Biochemist: The target is a lipid/polyisoprenoid-binding YceI-like domain-containing protein from Actinomycetes.

Target sequence: MSVEGTWNLSVSTPVGTMKAVLELRVQDTVLTGVARGAGEEVPLGDLALDGDRLTWKQSVTKPMRLNLAFDVTVDGDTLRGTSRAGRLPASKVTGERRTAPERRA

Starting minibinder: DDEEEIISEKQYREYVEQAKFFVKLFKYFRKHPSYETIRIIMRDFAELNPAFFRWLKRNHKKVAKDYLNEDQKRNLKLLIKVIREVQ

Co-folded model of the target and the binder:
């Protein structure tokens, strides 16, 4: 199950939906990634894949300092799960793999 | 000390936007029945963002006057009360 690619994420919070772009790559059997959003790009911490379950952490500074933990299930070109910031209720996460640019022969 | 902290214009604008965000979050949590839940959440945020909440306590009246509508002002006043209780 390949999780590589660029993903458009939506995080549904009580005060609004936040958008981000997740970029995942495998290099020499090592899964790595970055997240982009709110004018920041941060590396993913503790990135792990266990079957279809993908988990990672990231620290963001905008709109304020938060330590986020993501726990999602990947199903083809979609993902669904949760994002948690400390003791706040979990926020729903959805995502779709970004379509590669169209090519015509 | 309590001397005025010098911050950049950019940091000031960011703090104003953070204040608006916390007013919105606090307004959401006012619908919950438990005052203790609000206190716990605000304590956690204050621990992670101490400079911002220190600034907000000092500047909330000016922020309210210059940037907030009446509903936001009301919620900021209540938020400040909670922040002072948990710090």
């Amino acid at each position: 199950m390949s999780v590589e690619g660029t993903w458009n994420l939506s995080v549904s919070t009580p005060v609004g939906t936040m958008k981000a772009v997740l970029e995942l790559r495998v290099q020499d059997t090592v899964l790595t990634g970055v997240a982009r959003g709110a004018g920041e790009e941060v590396p993913l911490g503790d990135l792990a894949l266990d079957g279809d379950r993908l988990t990672w952490k990231q620290s963001v500074t905008k709109p304020m300092r938060l330590n986020l933990a993501f726990d999602v299930t990947v199903d083809g070109d979609t993902l669904r799960g949760t994002s948690r910031a400390g003791r706040l209720p979990a926020s729903k996460v959805t995502g779709e793999r970004r379509t590669a640019p169209e090519r015509r022969a | 000390d309590d001397e005025e902290e010098i911050i950049s214009e950019k940091q000031y604008r960011e703090y104003v936007e953070q204040a608006k965000f916390f007013v919105k979050l606090f307004k959401y949590f006012r619908k919950h029945p438990s005052y203790e839940t609000i206190r716990i959440i605000m304590r956690d945020f204050a621990e992670l963002n101490p400079a911002f909440f220190r600034w907000l306590k000092r500047n909330h009246k000016k922020v309210a006057k210059d940037y907030l509508n009446e509903d936001q002002k009301r919620n900021l006043k209540l938020l400040i009360k909670v922040i002072r209780e948990v710090q």

All structures and binding effects here are computed predictions rather than laboratory measurements.

What does the binder substitution L48→K, in helix 2, do?

Structural biologist: It is predicted to weaken binding. L48 rests against the target's L66, and a charged lysine probably suits that hydrophobic neighbour poorly, though the mutant cannot be placed reliably on the target.

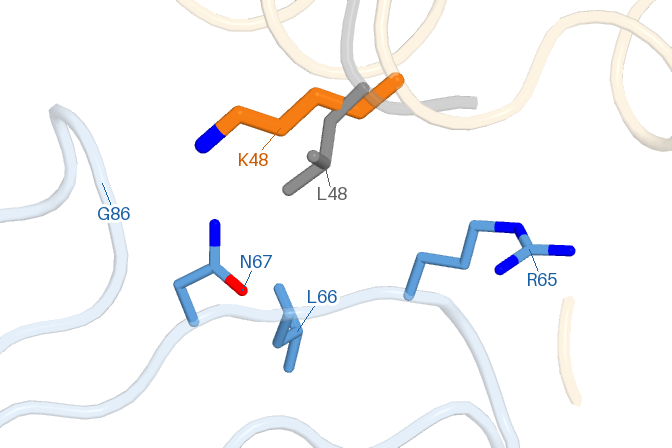
L48→K, with the old side chain gray, the new one orange, and target residues R65, L66, N67 and G86 blue. Here and below, any dashes link polar atoms that lie close in one sampled model; some don't hold up in repeat predictions, and the text doesn't count them.

Biochemist: And N49→E, in the loop after helix 2?

Structural biologist: Computed binding goes down, so the starting design stays. N49 lies against the target's R65 and hydrogen-bonds to its backbone. The mutant's position is uncertain, but glutamate is longer and lacks the amide's hydrogen-bond donor, so it may lose that bond.

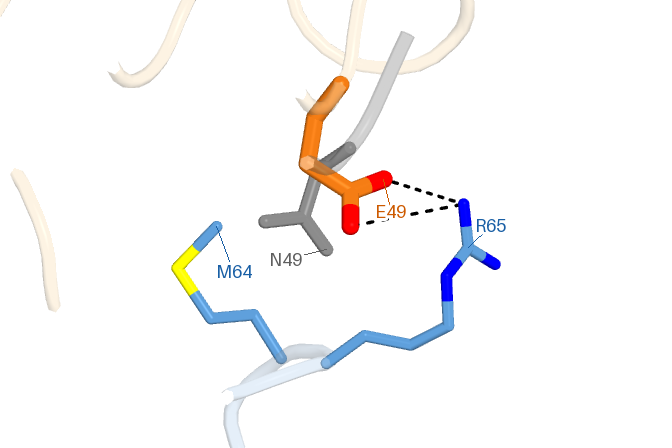
N49→E beside target residues M64 and R65.

Biochemist: What about F29→L in helix 1?

Structural biologist: Computed binding goes up, making this mutant the incumbent, the design that further substitutions build on. F29 touches the target's L88 and P89; leucine keeps only L88, and the binder's F45 loses target M64. These contacts don't explain the gain.

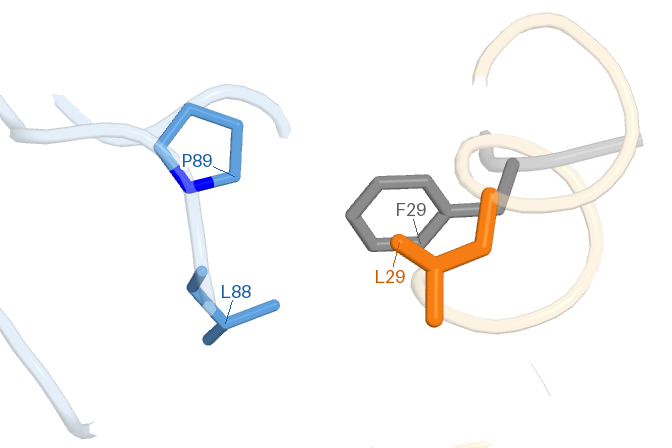
F29→L beside target residues L88 and P89.

Biochemist: Suppose helix 1 takes Q18→R and L25→F together?

Structural biologist: The pair is predicted to weaken binding. Arginine keeps glutamine's hydrogen bond to the target's P63 backbone but leans on M64 instead of P63, while position 25 switches from target V15 to L88. The extra bulk may fit poorly, though neither substitution can be blamed alone.

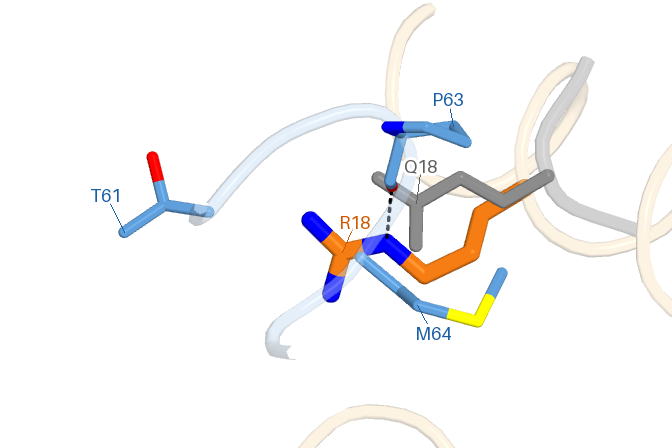
Q18→R near target residues T61, P63 and M64.

Biochemist: How does F22→L, also in helix 1, fare?

Structural biologist: It is predicted to strengthen binding and is carried forward. Leucine still meets the target's M64, which the binder's N49 and F52 now reach too, and binder F21 gains target P63. A smaller side chain may let its neighbours settle closer, outweighing the loss of Q18's hydrogen bond and the salt bridge from binder D44 to target R87.

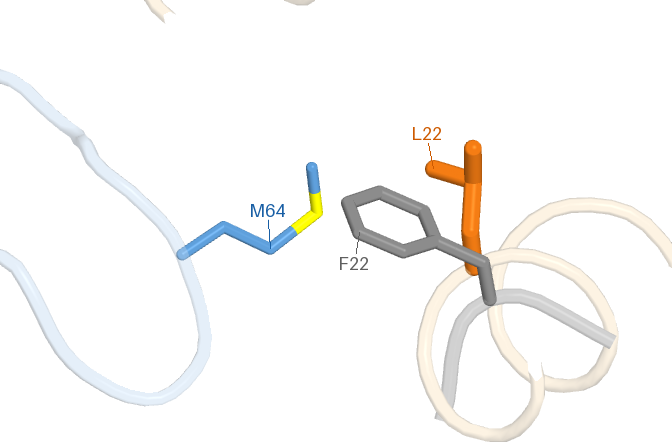
F22→L beside target residue M64.

Biochemist: And next door, F21→V?

Structural biologist: Computed binding is essentially unchanged, and the incumbent stays. Valine holds the target's V15 and P63 but gives up M64, suggesting that a smaller hydrophobic group suffices here.

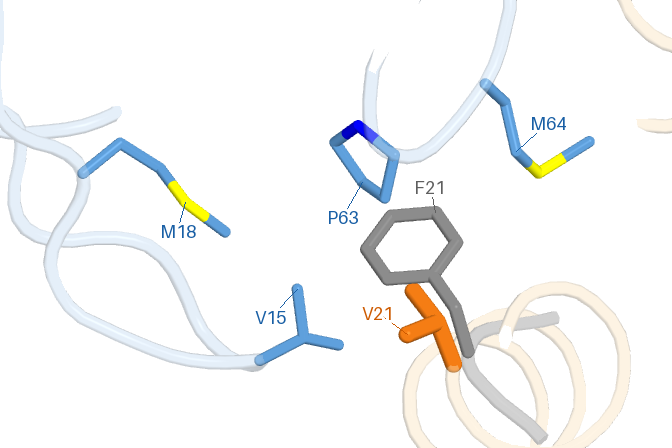
F21→V among target residues V15, M18, P63 and M64.

Biochemist: What happens with Q18→A in helix 1 plus I40→L in helix 2?

Structural biologist: Computed binding rises, and both join the incumbent. Glutamine lies against the target's M64, whereas alanine only grazes P63 and M64. Position 40 keeps its contact with target R87. Elsewhere, the binder's D44 regains its salt bridge to R87, F45 returns to target M64, and E14 settles against target K62. That may account for the gain, but the two substitutions' effects can't be separated.

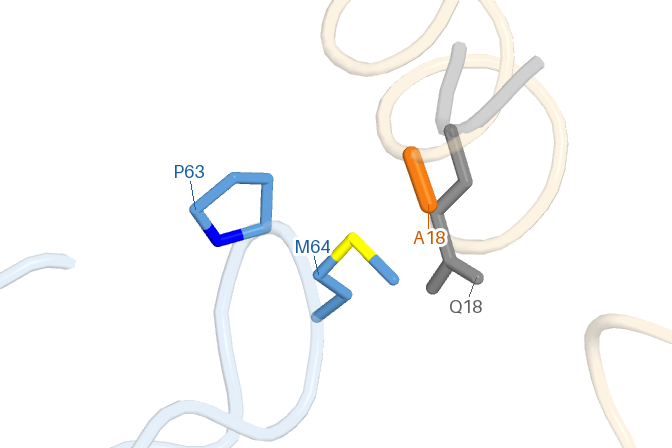
Q18→A beside target residues P63 and M64.

Biochemist: How about L25→W in helix 1 with I41→D in helix 2?

Structural biologist: They are predicted to weaken binding greatly. L25 touches the target's L88, and tryptophan adds V15, A85 and G86. I41 lies against target R87 and L88; aspartate trades L88 for G86 and forms both a salt bridge and a backbone hydrogen bond with R87. Burying a charge or accommodating a large ring may cost more than the new contacts return.

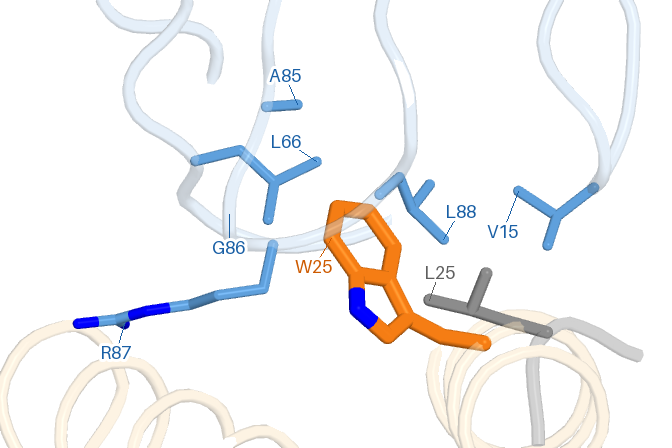
L25→W among target residues V15, L66, A85, G86, R87 and L88.

Biochemist: And F45→K, in helix 2?

Structural biologist: Computed binding falls sharply. F45 sits against the target's M64, L66 and L88. No dependable arrangement emerges for the mutant, but a charge is presumably costly in such a hydrophobic patch.

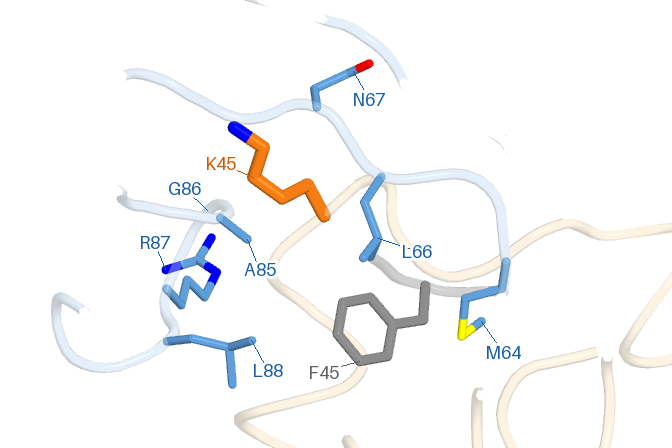
F45→K, laid onto the earlier design's pose, near target residues M64, L66 and L88.

Biochemist: What of Y28→H in helix 1 and L40→D in helix 2?

Structural biologist: Predicted binding holds about level, so neither is kept. Histidine still touches the target's P14, and aspartate still touches R87, without forming a salt bridge. The binder's R43 is no longer close to the like-charged R87, yet no net benefit appears.

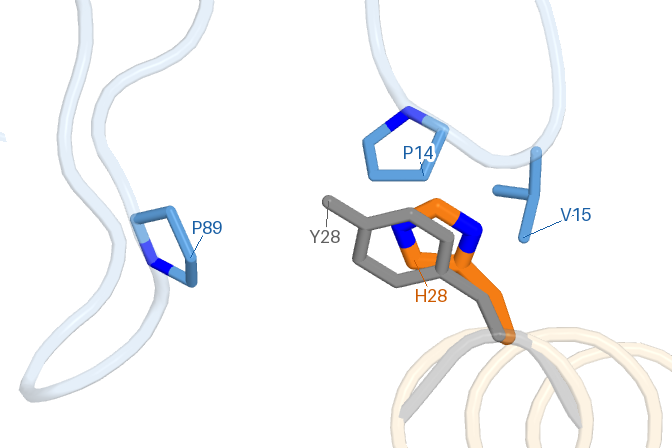
Y28→H near target residues P14, V15 and P89.

Biochemist: What does I41→F do by itself?

Structural biologist: It is predicted to weaken binding severely. Phenylalanine keeps the target's L88 but loses R87. The binder's F45, F21 and E14 also lose their packing against target L88, P63 and K62, respectively, and binder K10 nears the like-charged K62. The ring seems to disturb the fit across the interface.

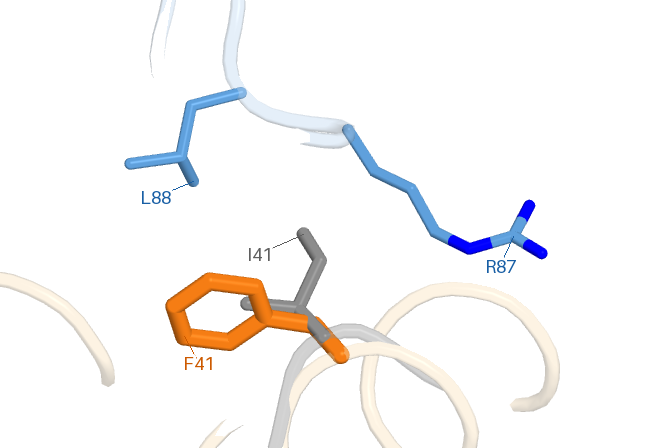
I41→F beside target residues R87 and L88.

Biochemist: Back in helix 1, what about F21→Y?

Structural biologist: Computed binding hardly moves, so F21 remains. Tyrosine keeps the target's V15, P63 and M64 and adds M18, while M64 gains binder A18 and loses binder F53. As with valine, the position looks tolerant.

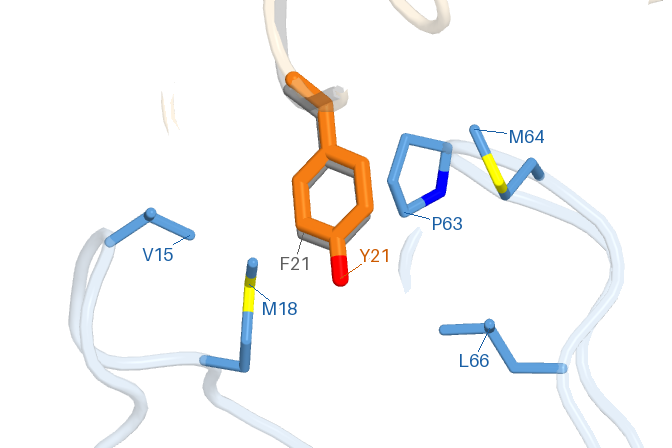
F21→Y among target residues V15, M18, P63, M64 and L66.

Biochemist: And A18→K, Y28→L and I41→M, spanning the first two helices?

Structural biologist: Computed binding drops steeply. Lysine reaches the target's P63, leucine touches V15 as well as P14, and methionine retains R87 and L88. The binder's F45 loses target M64, but that hardly explains so large a fall, and no one substitution can be singled out.

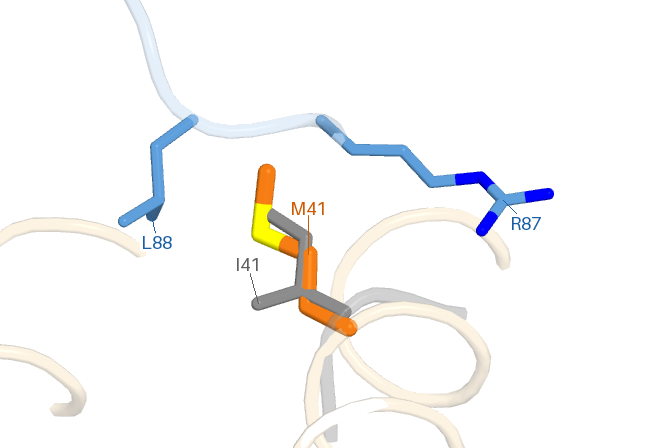
I41→M beside target residues R87 and L88.

Biochemist: What about L22→M in helix 1, P33→E in the following loop, and F45→L in helix 2?

Structural biologist: Together they are predicted to strengthen binding, and this mutant becomes the incumbent. L22 by now only brushes the target's M64, whereas methionine rests against it. Glutamate grazes target P89, where proline has no steady contact. Leucine at 45 gives up the ring's contacts with target M64 and L88 and just skims L66. Better packing at 22 might offset that, but the credit belongs to the set.

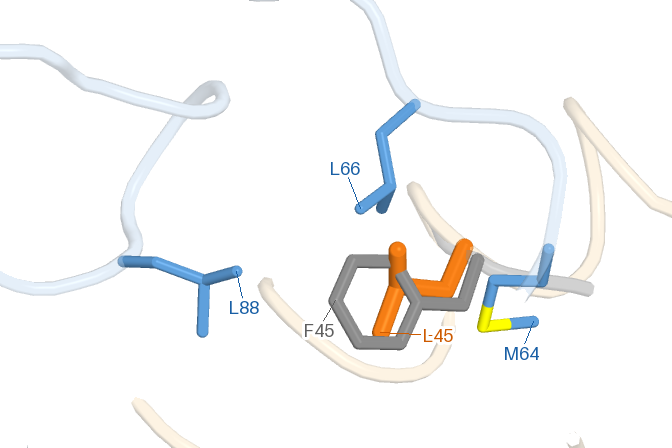
F45→L near target residues M64, L66 and L88.

Biochemist: How does the loop substitution N49→Y fare?

Structural biologist: Computed binding goes down a long way. N49 fits against the target's M64 and R65 and hydrogen-bonds to the R65 backbone. The mutant has no trustworthy placement, but tyrosine, like glutamate, probably cannot reproduce that short polar link.

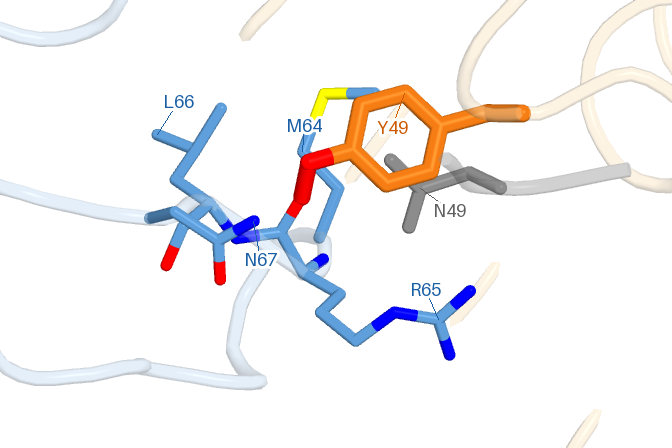
N49→Y near target residues M64, R65, L66 and N67.

Biochemist: And F53→L, in helix 3?

Structural biologist: Predicted binding is much the same, and F53 stays. Leucine lets go of the target's M64 while the binder's L45 picks it up, perhaps compensating.

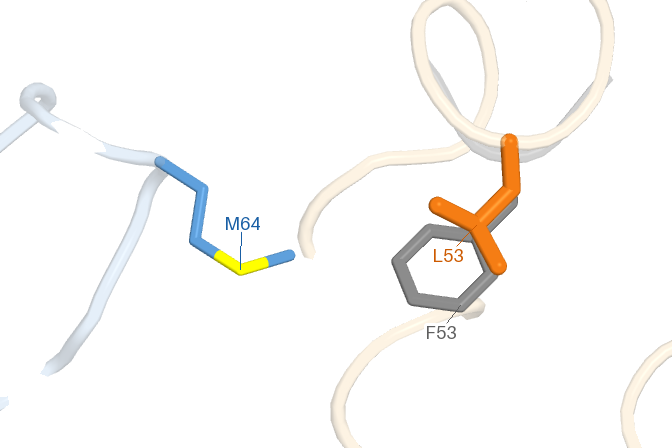
F53→L near target residue M64.

Biochemist: Which design ranks highest overall?

Structural biologist: The one carrying Q18→A, F22→M, F29→L, P33→E, I40→L and F45→L. It is predicted to bind far more strongly than the start, with a confidently modelled interface.

Its sequence: DDEEEIISEKQYREYVEAAKFMVKLFKYLRKHESYETIRLIMRDLAELNPAFFRWLKRNHKKVAKDYLNEDQKRNLKLLIKVIREVQ

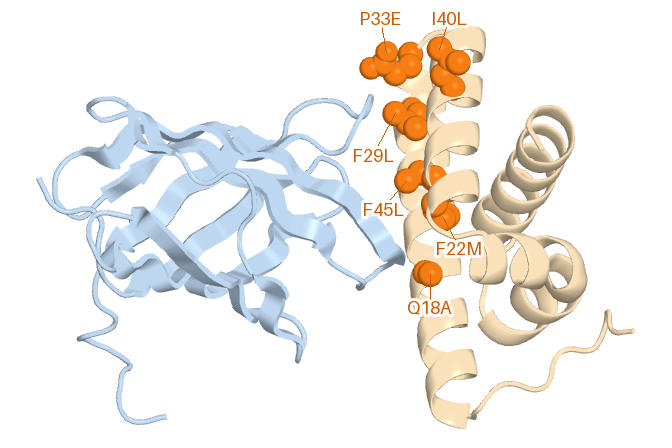
The final complex, with the target pale blue, the binder pale orange, and side chains that differ from the start as orange spheres.

Biochemist: So what does this target want from a binder?

Structural biologist: The predictions favor hydrophobic side chains over two patches. The binder's F21, M22, F52 and F53 gather around the target's M64, with binder L48 on nearby L66. The binder's L25, L29, L40 and I41 cover the target loop from R87 to P89, where medium aliphatic side chains fare best.

They also favor asparagine at binder position 49, hydrogen-bonded to the target's R65 backbone. The binder's acidic E14 and D44 pair with target K62 and R87, though no mutant tests them directly. Binder positions 21 and 53 tolerate the alternatives tried, and 45 accepts leucine, at least in combination.

The predictions argue against lysine at 45 or 48, glutamate or tyrosine at 49, and phenylalanine at 41. Other replacements at 41, aromatic rings at 25 and long basic side chains at 18 are suspect too, although they appear only alongside other substitutions. Extra contacts alone do not ensure stronger predicted binding.